Designing a small protein to bind FlhC

The target is the flagellar transcriptional regulator FlhC: MIGKKVLDEIYEINIAMELIVLGARMQVLESETSVSRRRLVRLYKEIRGCPPPKGMLPFSEDWFMCWEQNIHSSLFYNIYLCLQKTENERPITTLMQAYRLYLEQCYPHSSETPVLGLTRAWTLLRFIGCGMISRKSCMLCAGGFVMVTEFIKEPFTCSLCCPPSRALKKFSATSGSS

The starting minibinder is: MSSSIEEFEEFLKEVFEGHGNKKEAVRKLQRAANELLEEAAKTDDPEERRRLARLAATSYYLALRIVQEWERR

Predicted structure:
């Protein structure tokens, strides 16, 4: 008779495989599943056709403050909050559901590299969990945006209501190779 | 609030046709997204929450697209 431990292992492997399809780095896979590193590397190669990238994750909360990156990250996090109400689900399952909705909305044809990768979405949730990044509501539209906690200024007006001039005036005669 | 959705779609059509106030459209889309998130927080049905999340994501993404296309002239 197959016991619950075998079914739990199958469940963990399925989560790992789904994360790999969504673009997760090894650090996400090792943190969020109980699948052995050796098996994770093999699964990664089978699914992606290449070995997992090596090296440290590029960690910077500053990345989330760049205009387009901030908007995509805030969109993802608002979706995550919307789905998070199921308290008995693992946070990684909610993350995957939210990330799939983000991709569905922003990249319906799957032909473009997403602005927000899965590993960055995972990192965002960790920064929020430890308080380095917080969600703040815009005074004009009430929309929620992620912000580095120590840089939040009141009153807050978001960059969709009041876009930075570089976002609005980025065209120039020097378009092309650079 | 399905009738509100139809009115909102007509408003967006006018904005994309160049007849509407783009700043107002962005703010309305963000308010709509926030209202959908608040409604989702009160909803116990997982399928309805997912539907509301998708609509909120659409509103948020359209606001972003309006701003990105805005800068061209």

All structures and binding effects described here are computed predictions, and none comes from a laboratory measurement.

Design 1. Problem: Binder R27 rests against target L140 and C161, binder E71 touches A167 and L168 and hydrogen-bonds to the L168 backbone, and binder R72 has no regular partner. What do R27->K, E71->K and R72->G do together? Solution: Predicted binding is about the same, so the starting sequence remains the baseline. K27 meets target L140 and C141, K71 meets P163 and L168, and G72 grazes L168. Binder R31 loses its backbone hydrogen bond to target L140 while binder N34 gains one to A142, so losses and gains may cancel.

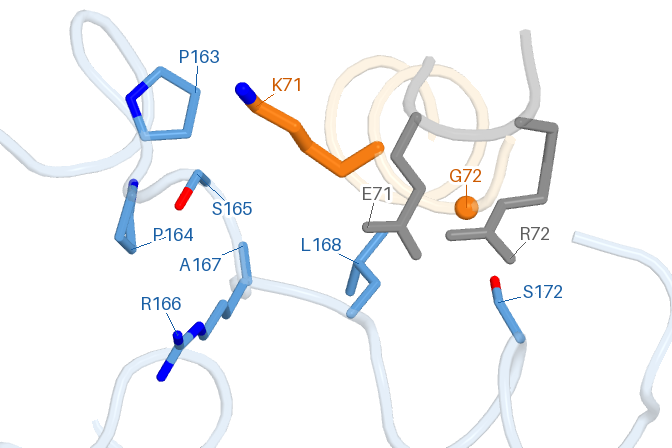
E71->K and R72->G near target P163, A167 and L168, with old side chains in gray, new ones in orange and target residues in blue. In every panel, a dashed line is a polar contact in that particular model; the text goes by what most predictions agree on, which may be fewer bonds.

Design 2. Problem: Binder Q30 lies against target C141 and L160, while binder R31 touches C141 and hydrogen-bonds to the L140 backbone. How does the binder fare with Q30->K, R31->H and, at a position with no lasting contact, R72->N? Solution: It is predicted to bind far worse and cannot be placed reliably on the target. Histidine may be too short to replace arginine's hydrogen bond, but the edits cannot be judged separately.

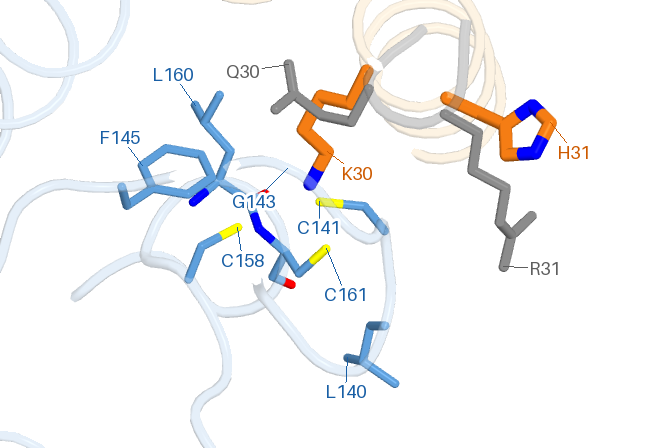
Q30->K and R31->H beside target L140, C141 and L160.

Design 3. Problem: Binder A40 touches target C82, and binder A41 and R49 both meet target K85, A41 through a backbone hydrogen bond. What follows from A40->I, A41->S and R49->Y? Solution: The modelled interface deteriorates sharply, leaving no trustworthy arrangement to inspect. One possibility is that branched isoleucine crowds a spot suited to alanine, though either other edit could be responsible.

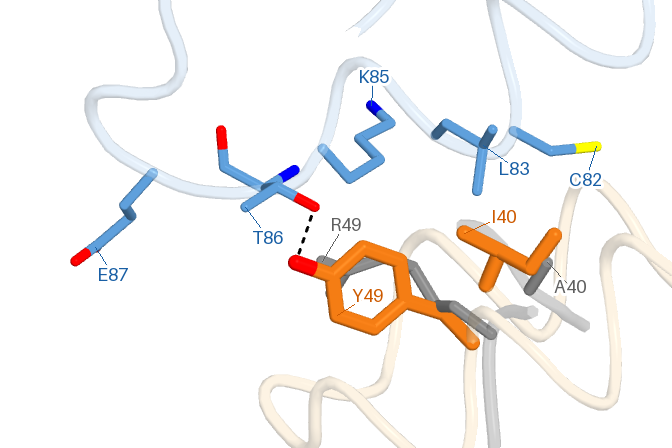
R49->Y and A40->I near target C82, L83 and K85.

Design 4. Problem: On the binder's second helix, V26 touches target L160, R27 touches L140 and C161, and Q30 touches C141 and L160. What happens with V26->A, R27->H and Q30->R? Solution: This design is predicted to bind much worse, and its position on the target is uncertain. Shortening valine and adding a charge at position 30 could both disturb the nonpolar contact with target L160.

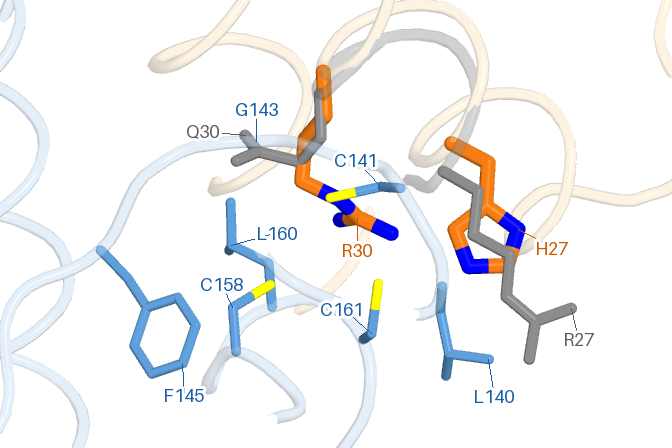
Q30->R and R27->H beside target L140, C141, L160 and C161.

Design 5. Problem: Binder W70, near the end of the third helix, leans on target L168. What is the effect of W70->Y alone? Solution: The modelled interface improves, and this becomes the baseline. Y70 only brushes target F171, while binder R27 loses its close contact with target C161 and binder R31 with C141. These contacts do not explain the gain. Perhaps the smaller, more polar ring suits the edge of the interface.

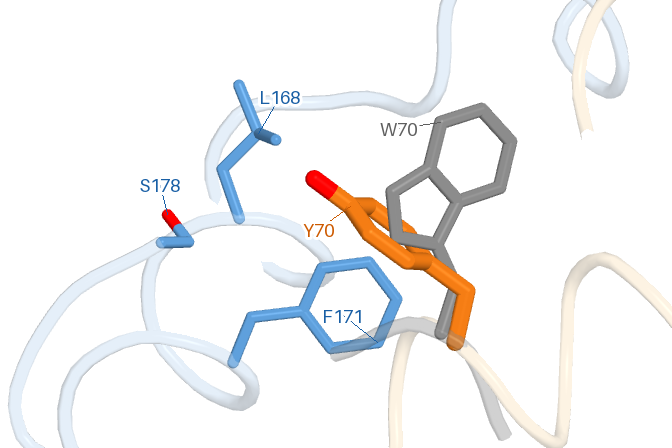
W70->Y near target L168 and F171.

Design 6. Problem: Binder K42 has no consistent partner, A57 sits against target I79, and Y70 skims target F171. How do K42->W, A57->Y and Y70->I compare with the baseline? Solution: Predicted binding is far worse, with no dependable model of the complex. A plausible cause is that tyrosine needs much more room than alanine has against the target's helix, although that edit is not tested alone.

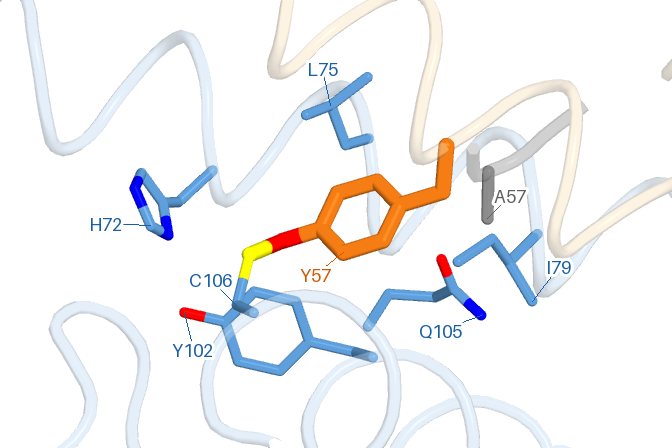
A57->Y among target L75, I79 and Q105.

Design 7. Problem: Binder Q30 contacts target C141 and L160, binder A40 contacts C82, and binder Q68 contacts W67. What comes of Q30->E, A40->G and Q68->R? Solution: The modelled interface deteriorates greatly. E30 keeps the same neighbours, and R68 adds a salt bridge to target E68, but G40 hardly reaches C82 and binder D44 loses its salt bridge to target K85. Glycine may loosen the helix, and glutamate may be costly beside nonpolar groups. A new salt bridge evidently does not guarantee a better prediction.

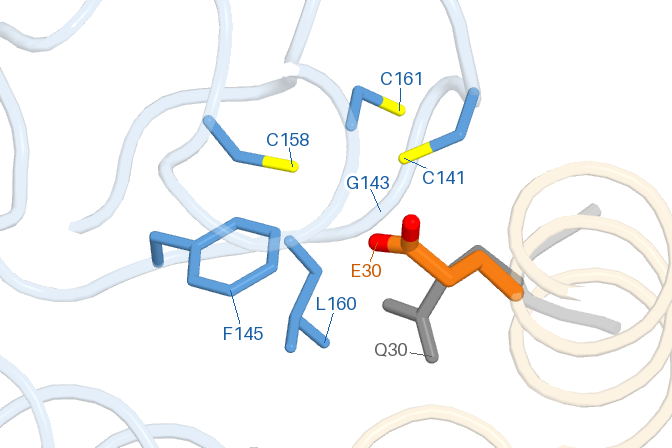
Q30->E beside target C141, F145 and L160.

Design 8. Problem: On the binder, Y60 lies across target S74, L75 and F145, Q68 meets W67, and the terminal R73 grazes F171. What do Y60->P, Q68->P and R73->K do? Solution: The binder is predicted to bind far worse and finds no convincing position. Proline lacks the backbone NH that a helix uses for hydrogen bonding, so the two prolines probably distort the third helix.

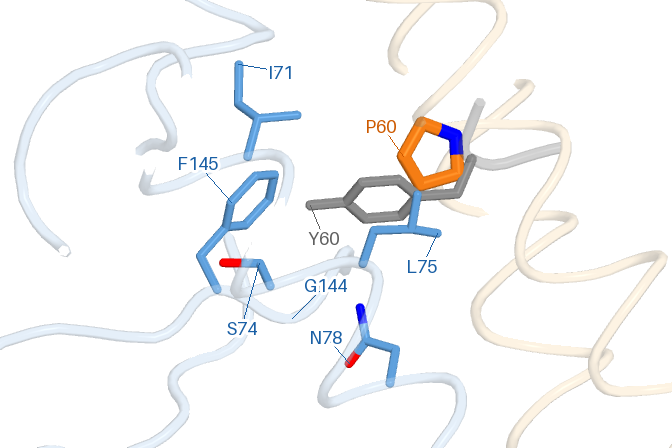
Y60->P near target I71, S74, L75 and F145.

Design 9. Problem: Binder R73 makes only glancing contact with target F171. How does R73->Q affect the complex? Solution: The modelled interface is essentially unchanged in quality, and the baseline stays. Q73 has no persistent partner, while binder R31 regains close contact with target C141. The terminal charge appears to matter little here.

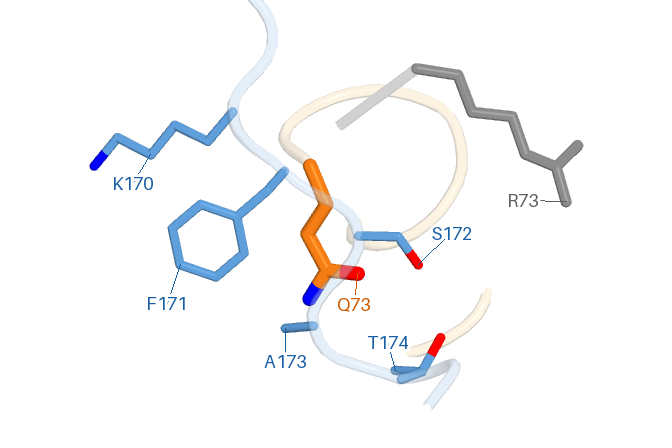
R73->Q near target K170, F171 and S172, with the old binder laid onto the new pose.

Design 10. Problem: Binder R54, on the third helix, forms a salt bridge with target E104. What happens with R54->K? Solution: The design is predicted to bind worse. K54 still pairs with E104, and binder R49 gains contact with target C82 and L83, but binder A40 loses C82. Since the charge is preserved, the likely difference is geometry: arginine's longer reach and broad, flat tip may seat the helices more favorably.

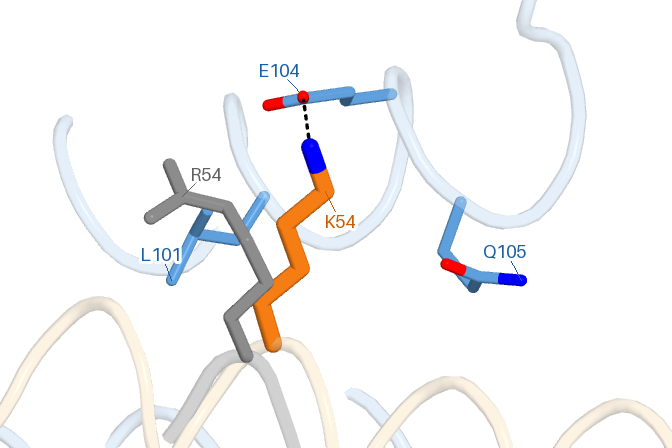
R54->K beside target L101, E104 and Q105.

Design 11. Problem: Binder R31 lightly touches target L140 and C141, binder A53 meets C82 and L83, and binder Y60 covers S74, L75 and F145. What is the result of R31->V, A53->S and Y60->L? Solution: A large deterioration of the modelled interface follows, and the binder's placement becomes unreliable. Leucine may not replace a flat aromatic surface, and serine puts a hydroxyl into nonpolar surroundings, but no single cause is established.

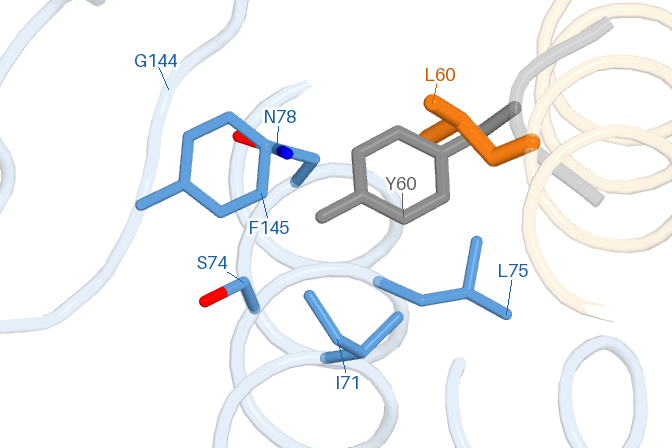
Y60->L near target S74, L75 and F145.

Design 12. Problem: Binder Q30 sits by target C141 and L160, binder R49 rests on K85, and binder A56 has no regular contact. How do Q30->K, R49->M and A56->Y play out? Solution: Together they are predicted to bind much worse. K30 keeps its neighbours, M49 reaches target C82, L83 and T86, and Y56 meets L75, N78 and I79, hydrogen-bonding to N78. However, binder V26 loses target L160, A40 loses C82, and D44 loses its salt bridge to K85. The added bulk may shift the binder away from its existing supports.

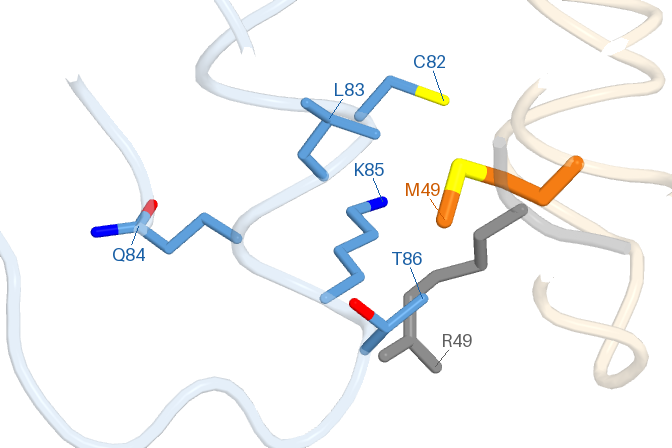
R49->M near target C82, L83, K85 and T86.

Design 13. Problem: Binder L37, on the second helix, nestles against target N78 and C82. What does L37->F do? Solution: It is predicted to bind better and joins Y70 in the baseline. F37 keeps both neighbours and also reaches target I79. Nearby, binder A41 gains contact with target C82 and R49 with L83, although A53 loses C82. The larger ring probably fills space along the target's helix that leucine leaves open.

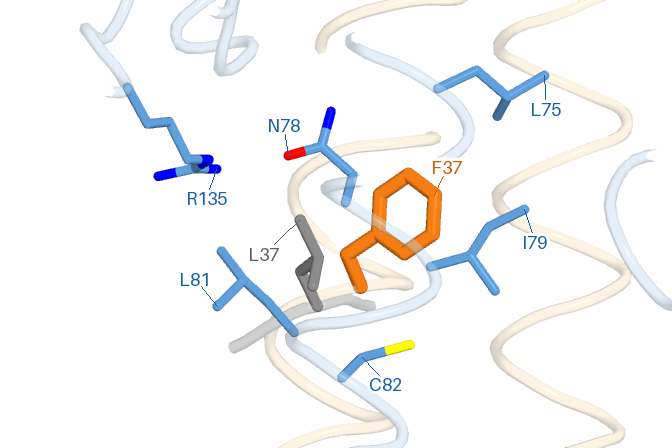
L37->F beside target N78, I79 and C82.

Design 14. Problem: Binder R27 now only brushes target L140, C141 and C161. What changes with R27->Y? Solution: Predicted binding holds roughly level, so the baseline keeps arginine. Y27 settles against target L140, but binder R31 loses its hydrogen bond to that residue's backbone. One contact may simply be traded for another.

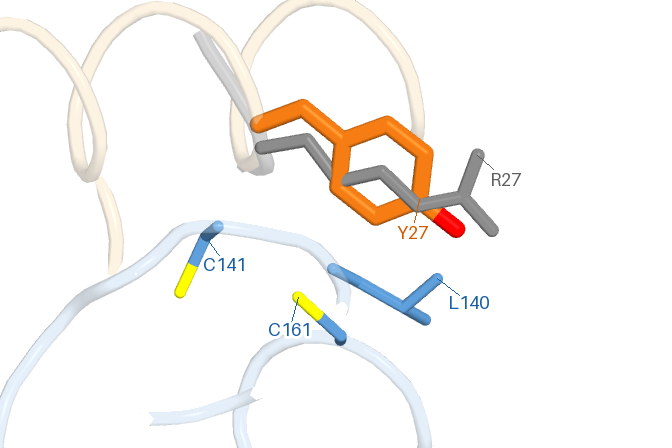
R27->Y beside target L140, C141 and C161.

Design 15. Problem: Binder K22 has no stable partner, N34 touches target A142, and Y60 contacts target I71, S74 and L75, with a hydrogen bond to the I71 backbone. What do K22->W, N34->E and Y60->F produce? Solution: The modelled interface improves, and all three edits enter the baseline. W22 lies against target P163, and E34 keeps A142 while forming a salt bridge with R135. F60 gives up the hydrogen bond but keeps its neighbours and adds target F145. Ring-on-proline packing, charge pairing and aromatic contact could each help, but their shares are unknown.

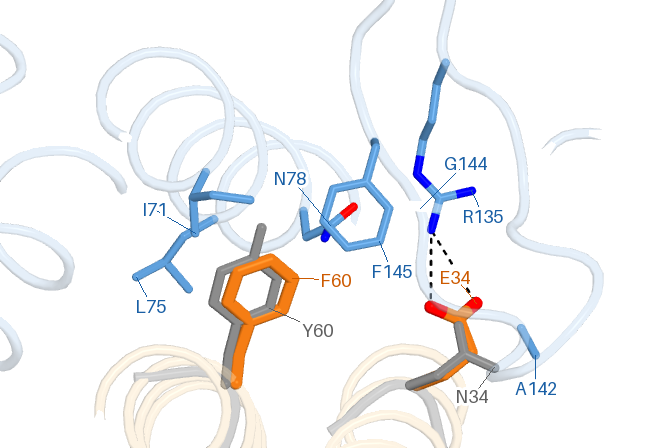
Y60->F and N34->E near target I71, L75, R135, A142 and F145.

Design 16. Problem: Binder Q30 still touches target C141 and L160. How does Q30->M compare? Solution: The design is predicted to bind about equally well, and glutamine stays. M30 additionally reaches target F145, but binder R27 loses C141 and binder E71 loses a backbone hydrogen bond to target R166. Methionine seems to suit this nonpolar spot without offering a net gain.

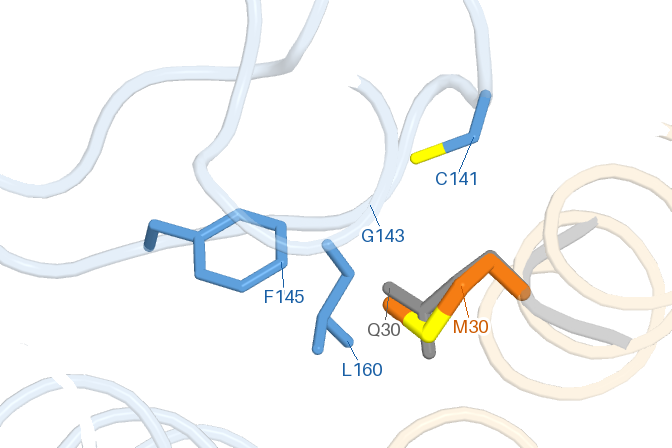
Q30->M beside target C141, F145 and L160.

The best overall is design 15, which carries K22->W, N34->E, L37->F, Y60->F and W70->Y. It is predicted to bind far better than the start, and its interface is modelled with confidence.

Its sequence is: MSSSIEEFEEFLKEVFEGHGNWKEAVRKLQRAAEELFEEAAKTDDPEERRRLARLAATSFYLALRIVQEYERR

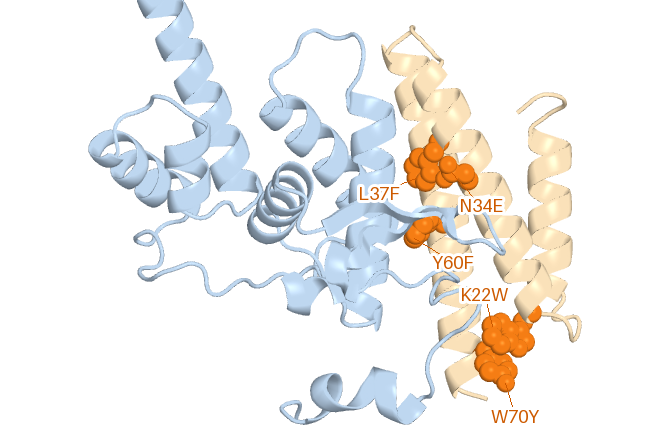
The whole final complex, with the target in pale blue, the binder in pale orange and side chains that differ from the start as orange spheres.

So what does FlhC want from a binder? The predictions favor two intact helices with a largely nonpolar contact face. Phenylalanine at binder position 37, against target N78, I79 and C82, helps on its own. F60 against target L75 and F145, W22 against P163, and E34 opposite R135 are favored as a group. Binder V26, Y61, L64 and V67 supply further nonpolar contact, including with target W67, C106 and L160, though most go untested.

Among the binder's polar positions, arginine is preferred to lysine at 54, opposite target E104, and R31 and T58 provide hydrogen bonds to the target's L140 backbone and Q105. Position 30 accepts uncharged glutamine or methionine, and tyrosine is preferred to tryptophan at 70. Positions 27 and 73 tolerate the single edits tried.

The predictions argue against prolines in the third helix, charge at binder position 30, bulky residues at 56 or 57, and replacing the alanines at 40, 41 or 53. These warnings come from combined edits, so each is tentative.